The target is a bacterial transporter.

Target sequence: MPAPTFHPRDPLHGITLATIVQHLADRHGWAEMARRIPVRCFMFDPTVTSSLKFLRKTPWARQKVENWFILELPERPPEPRPDPPMPGEDRQPDGV

Starting minibinder sequence: SPRLRRRLRRLIRFMIRIAREGEDAEEWAEEHGDRELERDLNELTEKASNVHEVLYYLMDNPRRLTERRLDRAERKLERAERELRRLRRRAGQ

All the structures and binding effects that follow are computed predictions, not measurements.

We begin with E46V, in the binder's second helix, which ranks worse than the starting design. The substitution trades a negative charge for a small, branched hydrophobic side chain. Neither design can be placed reliably on the target, so no contact explains the result, and the starting design remains the incumbent, our best so far.

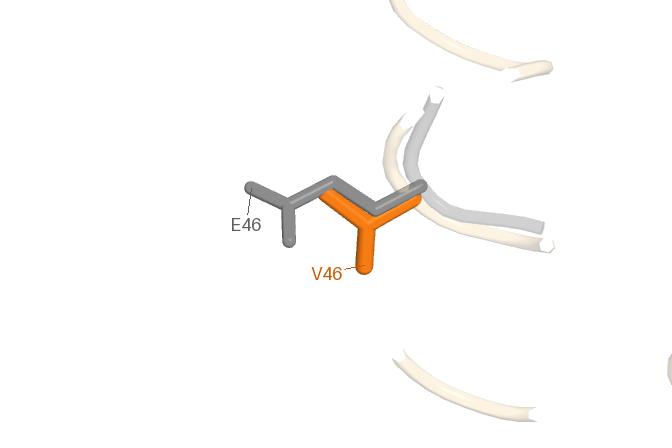
E46V, with the old binder laid onto the new pose, the old side chain gray and the new one orange; target residues, blue in close-ups, are too distant to be drawn here. These views use one predicted model apiece and draw its polar contacts as dashes; the text follows the consensus of the predictions, so the two can differ.

The next mutant, N42M/T45K/S49M/H52I, also has weaker predicted binding. Three polar side chains along helix 2 become hydrophobic, and a threonine becomes a positively charged lysine. There is still no dependable picture of the complex, and we cannot apportion the loss among the four.

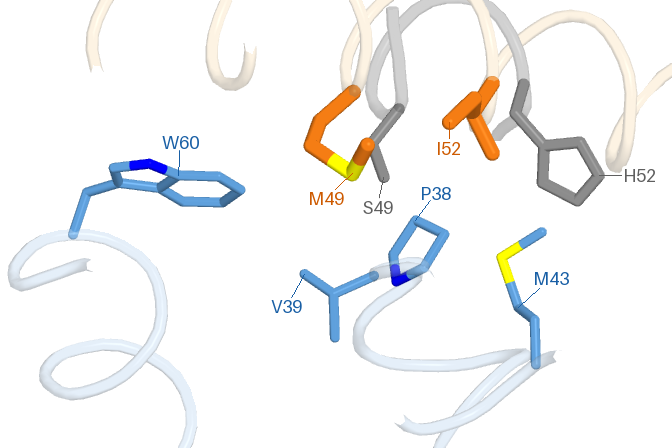
H52I and S49M, with the old binder laid onto the new pose, beside target Pro38, Val39, Met43 and Trp60.

In helix 3, A73S has a negative predicted effect. Serine generally favors a helix less than alanine does, which might matter, but with the binder's placement unresolved, contacts offer no explanation. We keep the starting design.

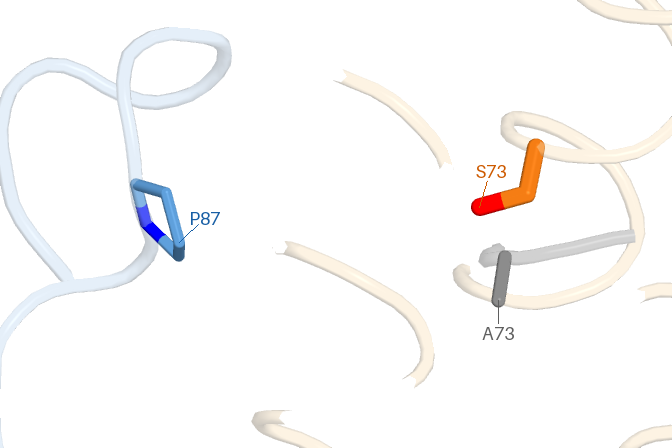
A73S, shown with target Pro87.

Now take R20L, in helix 1: predicted binding is far stronger. The binder takes up a well-defined position, with its Leu20 lying against target Arg40 and Met43. An arginine here would bring one positive charge up to another, so the likely benefit is relief from repulsion, perhaps helped by leucine's nonpolar contact. This mutant becomes the incumbent.

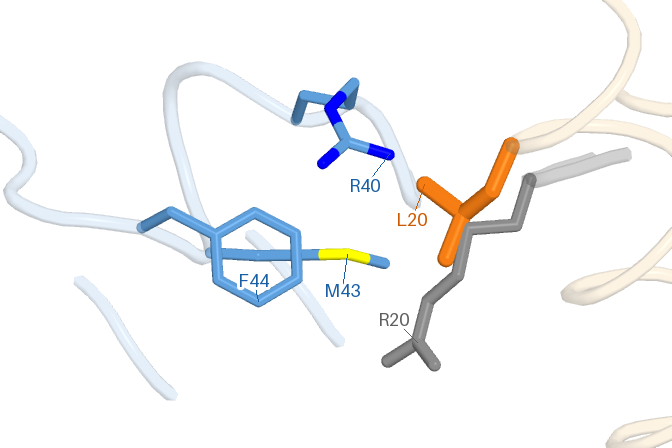
R20L, shown with target Arg40, Met43 and Phe44.

On that background, M59E in helix 2 ranks better. The binder's Met59 only grazed target Arg35, whereas Glu59 forms a salt bridge with it. The binder also shifts, and its Asp60 gains a salt bridge to the same arginine. Two neighboring carboxylates plausibly suit this positive spot better than a glancing methionine does. We carry Glu59 forward.

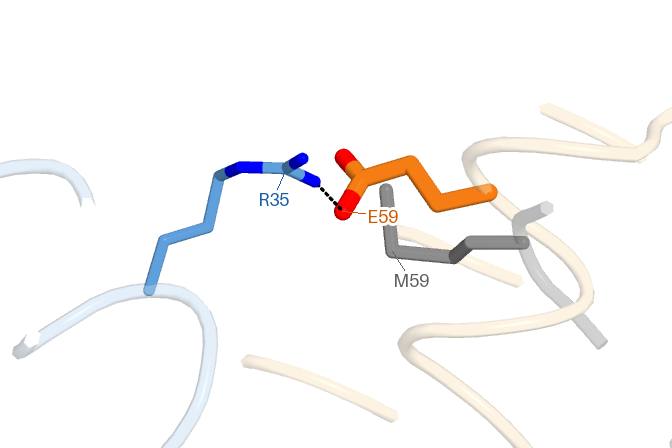
M59E, shown with target Arg35.

With L20V/N50T/Y56E/E59D, predicted binding is far weaker, and the complex is no longer well defined. In the incumbent, Leu20 rests against target Arg40, Met43 and Phe44, and Asn50 hydrogen-bonds to target Lys64. The binder's Tyr56 hydrogen-bonds to target Glu32 while lying along target Arg35 and Arg36, and its Glu59 pairs with that same Arg35. Every replacement has less reach, so several contacts may fail together, but we cannot blame any one substitution. The incumbent stays.

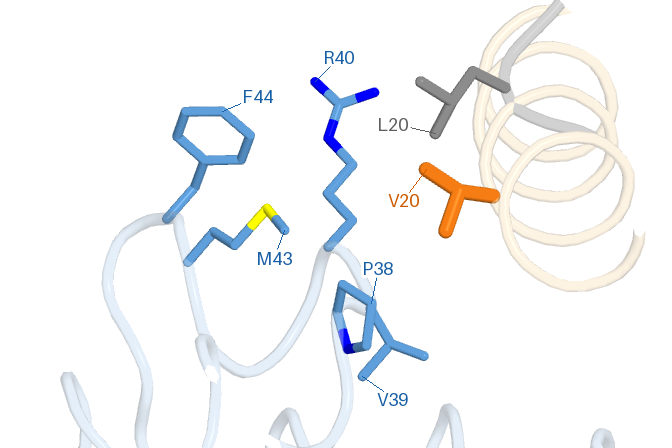
L20V, shown with target Pro38, Val39, Arg40, Met43 and Phe44.

Y57E, in helix 2, ranks worse. The binder's Tyr57 was in contact with target Met86, while Glu57 finds no lasting partner. The binder moves and its Tyr56 picks up a hydrogen bond to target Arg36, apparently without making up the loss. A carboxylate is probably a poor substitute for a ring that rests on methionine, and Tyr57 is retained.

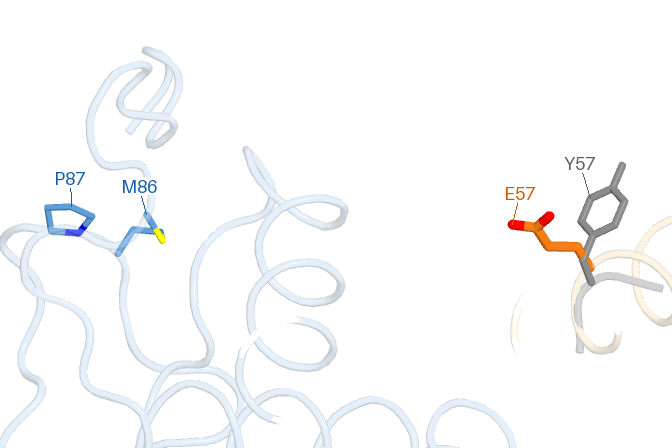
Y57E, shown with target Met86 and Pro87.

Next comes M15Y/T45M/E46H/Y56V, and the predicted effect is positive. In helix 1, Tyr15 lies against target Pro38, as methionine did. In helix 2, Met45 packs against target Trp60, which threonine only brushed, and His46 keeps the contact that glutamate had with that ring. Binder Val56 still meets target Arg36, but gives up tyrosine's contact with target Arg35 and its hydrogen bond to target Glu32.

The binder also resettles. Its Ile16 reaches target Pro38, its Glu23 reaches target Val39, and its Leu20 gains a backbone hydrogen bond with target Arg40 while leaving target Met43 and Phe44. Better coverage of the proline and tryptophan is a reasonable explanation, though no single substitution can take the credit. All four enter the incumbent.

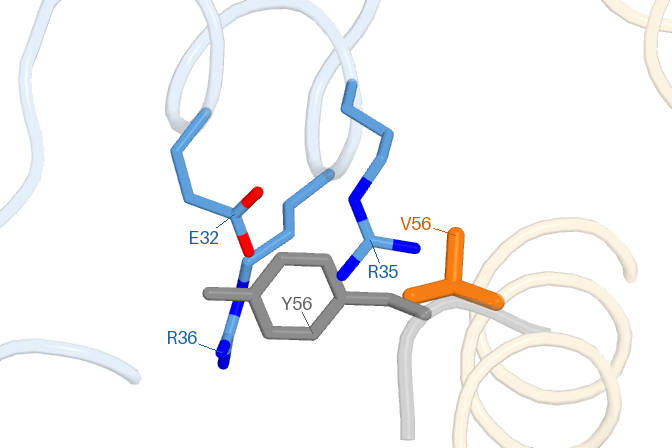
Y56V, shown with target Glu32, Arg35 and Arg36.

K76R, in helix 3, leaves predicted binding about the same. The binder's Lys76 donated a hydrogen bond to the backbone of target Gly95. In a shifted pose, arginine keeps the charge but only skims target Asp94 and Val96. That bond near the end of the target chain seems to contribute little, and the incumbent stands.

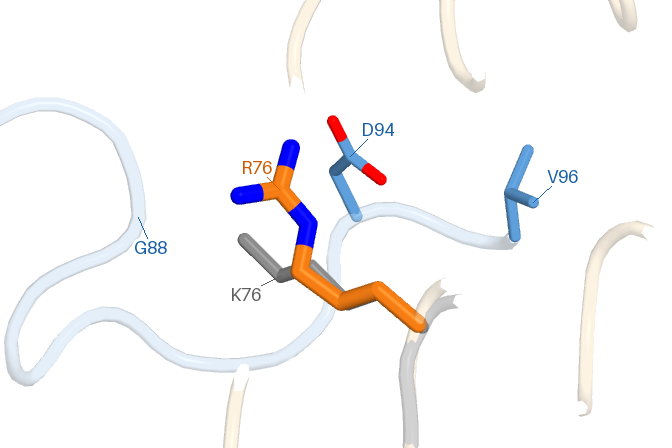
K76R, with the old binder laid onto the new pose, beside target Gly88, Asp94 and Val96.

Back in helix 2, Y57N ranks about level with the incumbent and is not adopted. By now the binder's Tyr57 has no persistent target contact, and neither does asparagine. This may be why replacing the ring costs nothing obvious here, although it did when the ring touched target Met86. Elsewhere, binder Glu30 gains packing against target Lys57, while target Lys64 loses a hydrogen bond from binder Ser49 and packing from binder Glu53.

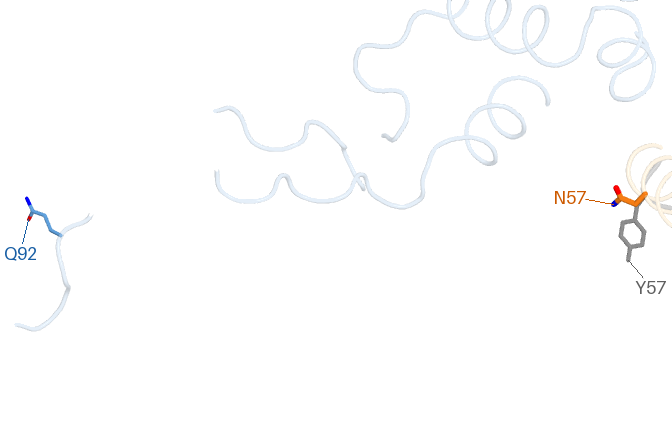
Y57N, shown with target Gln92.

For V54G, in the same helix, the predicted effect is roughly neutral. Removing the side chain removes its contact with target Val96, and the same Ser49 and Glu53 contacts from the binder to target Lys64 drop away. Glycine is usually unfavorable in a helix, yet it is tolerated here, which suggests that this nonpolar contact bears little load. We stay with Val54.

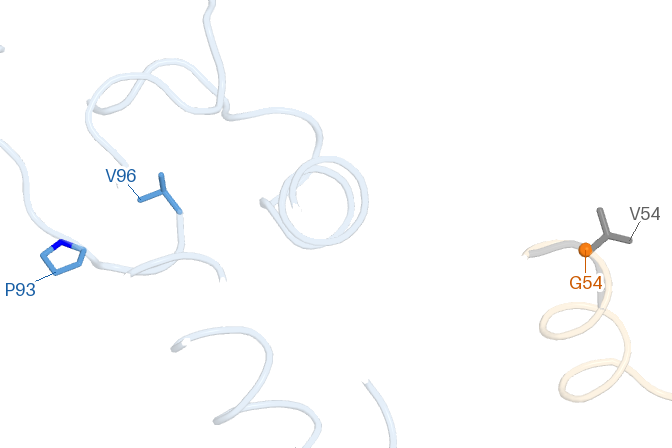
V54G, shown with target Pro93 and Val96.

The mutant E23F/N50R/Y57F/R69A ranks far worse. In helix 1, Glu23 lay against target Val39, Arg40 and Phe54, holding that arginine by both a salt bridge and a hydrogen bond to its backbone. Phenylalanine keeps the valine and phenylalanine contacts but can make neither polar interaction. Binder Arg50 scarcely reaches target Lys64, to which asparagine was hydrogen-bonded. Binder position 57 stays out of steady contact, and Ala69 in helix 3 loses only a faint touch on target Val96.

Around them, binder Leu20 trades packing against target Arg40 for Met43 and Phe44, and binder Val56 gains target Arg35. The binder also loses Glu26's hydrogen bond to target Trp60 and Asn42's contact with target Pro59. Losing Glu23 is a plausible cause, but this mutant cannot isolate it. None of the four is kept.

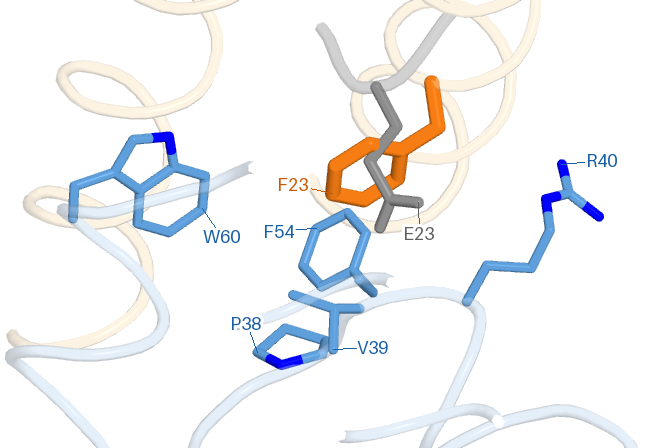
E23F, shown with target Pro38, Val39, Arg40, Phe54 and Trp60.

E23N on its own has a large negative predicted effect. Asparagine is shorter than glutamate and uncharged, and it makes only marginal contact with target Val39, Arg40, Phe54 and Trp60. The salt bridge and hydrogen bond to target Arg40 disappear, the binder shifts, and its Leu20 loses the backbone hydrogen bond to that residue too. Polarity alone appears insufficient: this site seems to need glutamate's reach, its charge or both. Glu23 stays.

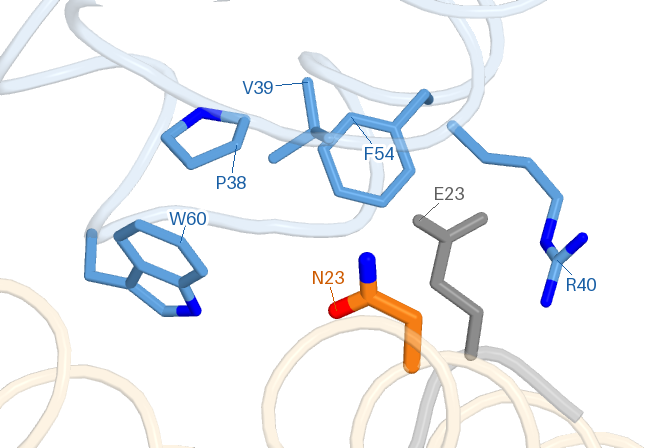
E23N, shown with target Pro38, Val39, Arg40, Phe54 and Trp60.

One helical turn away, L20D leaves predicted binding essentially unchanged. Binder Asp20 keeps the backbone hydrogen bond with target Arg40 and replaces leucine's packing with a salt bridge. As the pose adjusts, that arginine pairs with binder Glu27 in place of Glu23, and target Lys64 again loses the binder's Ser49 hydrogen bond and Glu53 packing. Gains and losses may cancel. Since leucine and aspartate both serve, the original arginine's problem was probably its charge. The incumbent keeps Leu20.

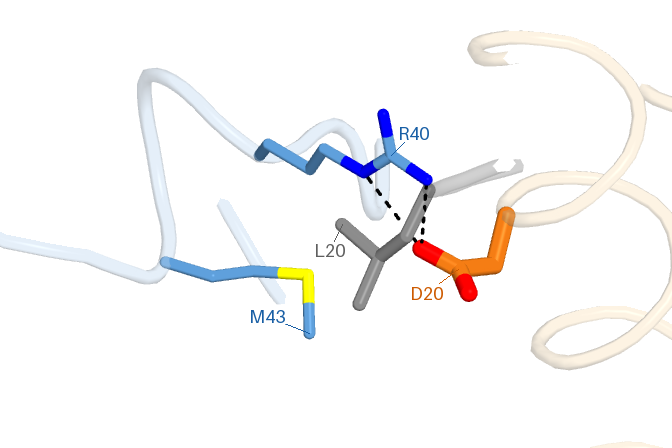
L20D, shown with target Arg40 and Met43.

E59D, in helix 2, ranks about the same and is not carried forward. The shorter aspartate still forms the salt bridge with target Arg35, so charge seems to matter more than length here. This also suggests that E59D was not, by itself, behind the large drop with L20V/N50T/Y56E/E59D, although the background has since changed.

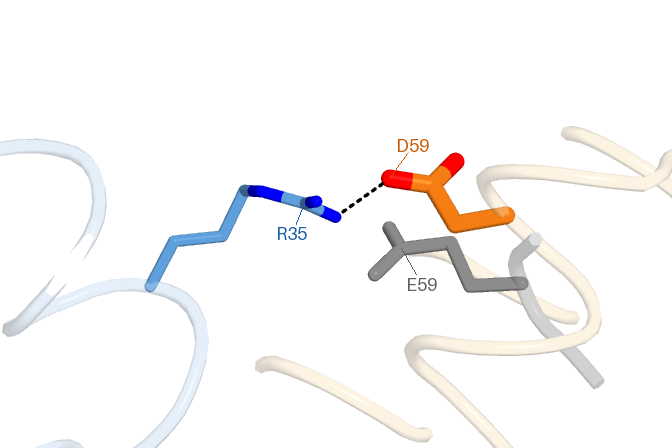
E59D, shown with target Arg35.

In helix 3, R72I has no appreciable predicted effect. The binder's Arg72 hydrogen-bonded to the backbone of target Val96, while isoleucine holds no regular contact, and binder Glu53 stops packing against target Lys64. Once more, a contact with the target's tail looks dispensable. The incumbent is unchanged.

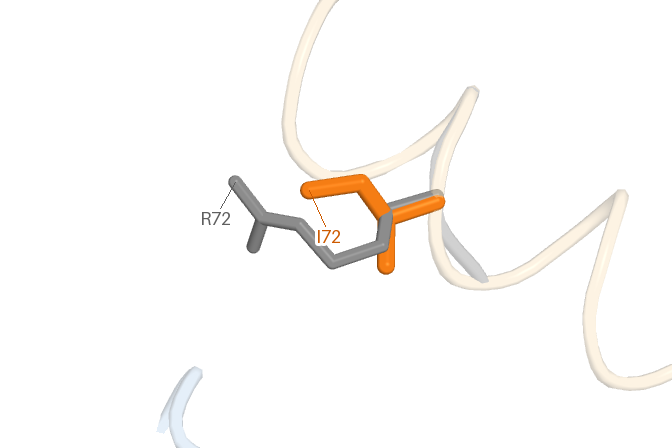
R72I, with the old binder laid onto the new pose and no target residue near enough to be drawn.

With E30Q, in helix 1, predicted binding is about as strong as before. Glutamate's salt bridge with target Lys57 gives way to a hydrogen bond from glutamine to that lysine's backbone, and binder Glu23 loses its contact with target Val39. One polar interaction apparently stands in for the other, and we keep Glu30.

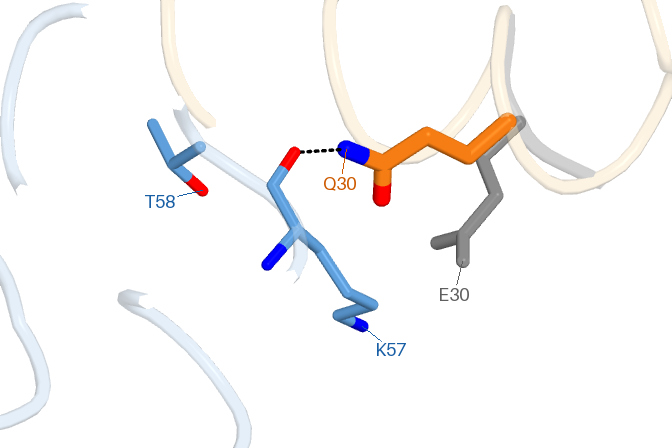
E30Q, shown with target Lys57 and Thr58.

The best design overall therefore carries M15Y/R20L/T45M/E46H/Y56V/M59E. It ranks far better than the starting design, and its interface is predicted with confidence.

Final sequence: SPRLRRRLRRLIRFYIRIALEGEDAEEWAEEHGDRELERDLNELMHKASNVHEVLVYLEDNPRRLTERRLDRAERKLERAERELRRLRRRAGQ

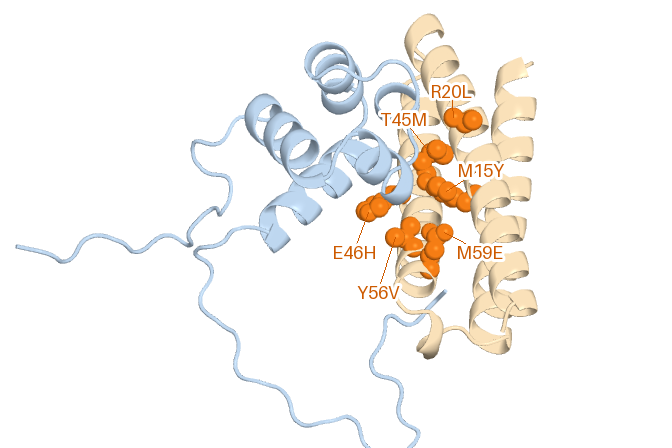
The whole final complex, with the target pale blue, the binder pale orange and the side chains that differ from the start as orange spheres.

So what does this target want from a binder? The predictions favor acidic side chains facing its arginines. The clearest case is binder Glu23, which engages both the charge and the backbone of target Arg40, with binder Asp24 adding a salt bridge. Nearby, binder position 20 accepts leucine or aspartate. Binder position 59 takes either acid, joining Asp60 opposite target Arg35.

The favored design also covers target Pro38 with its Tyr15, Ile16 and His52, target Trp60 with its Met45 and His46, and target Arg36 with its Val56. Side chains that pack well seem suited to these places, though the evidence comes from substitutions made together. Polar binder residues, including Asn50 and Glu53, meet target Lys64. Binder positions 30, 54, 57, 72 and 76 each tolerate the single substitution tried in this final background.

What the predictions disfavor is arginine at binder position 20, a short neutral side chain in place of Glu23, and an acid in place of an aromatic ring while that ring rests on a nonpolar part of the target.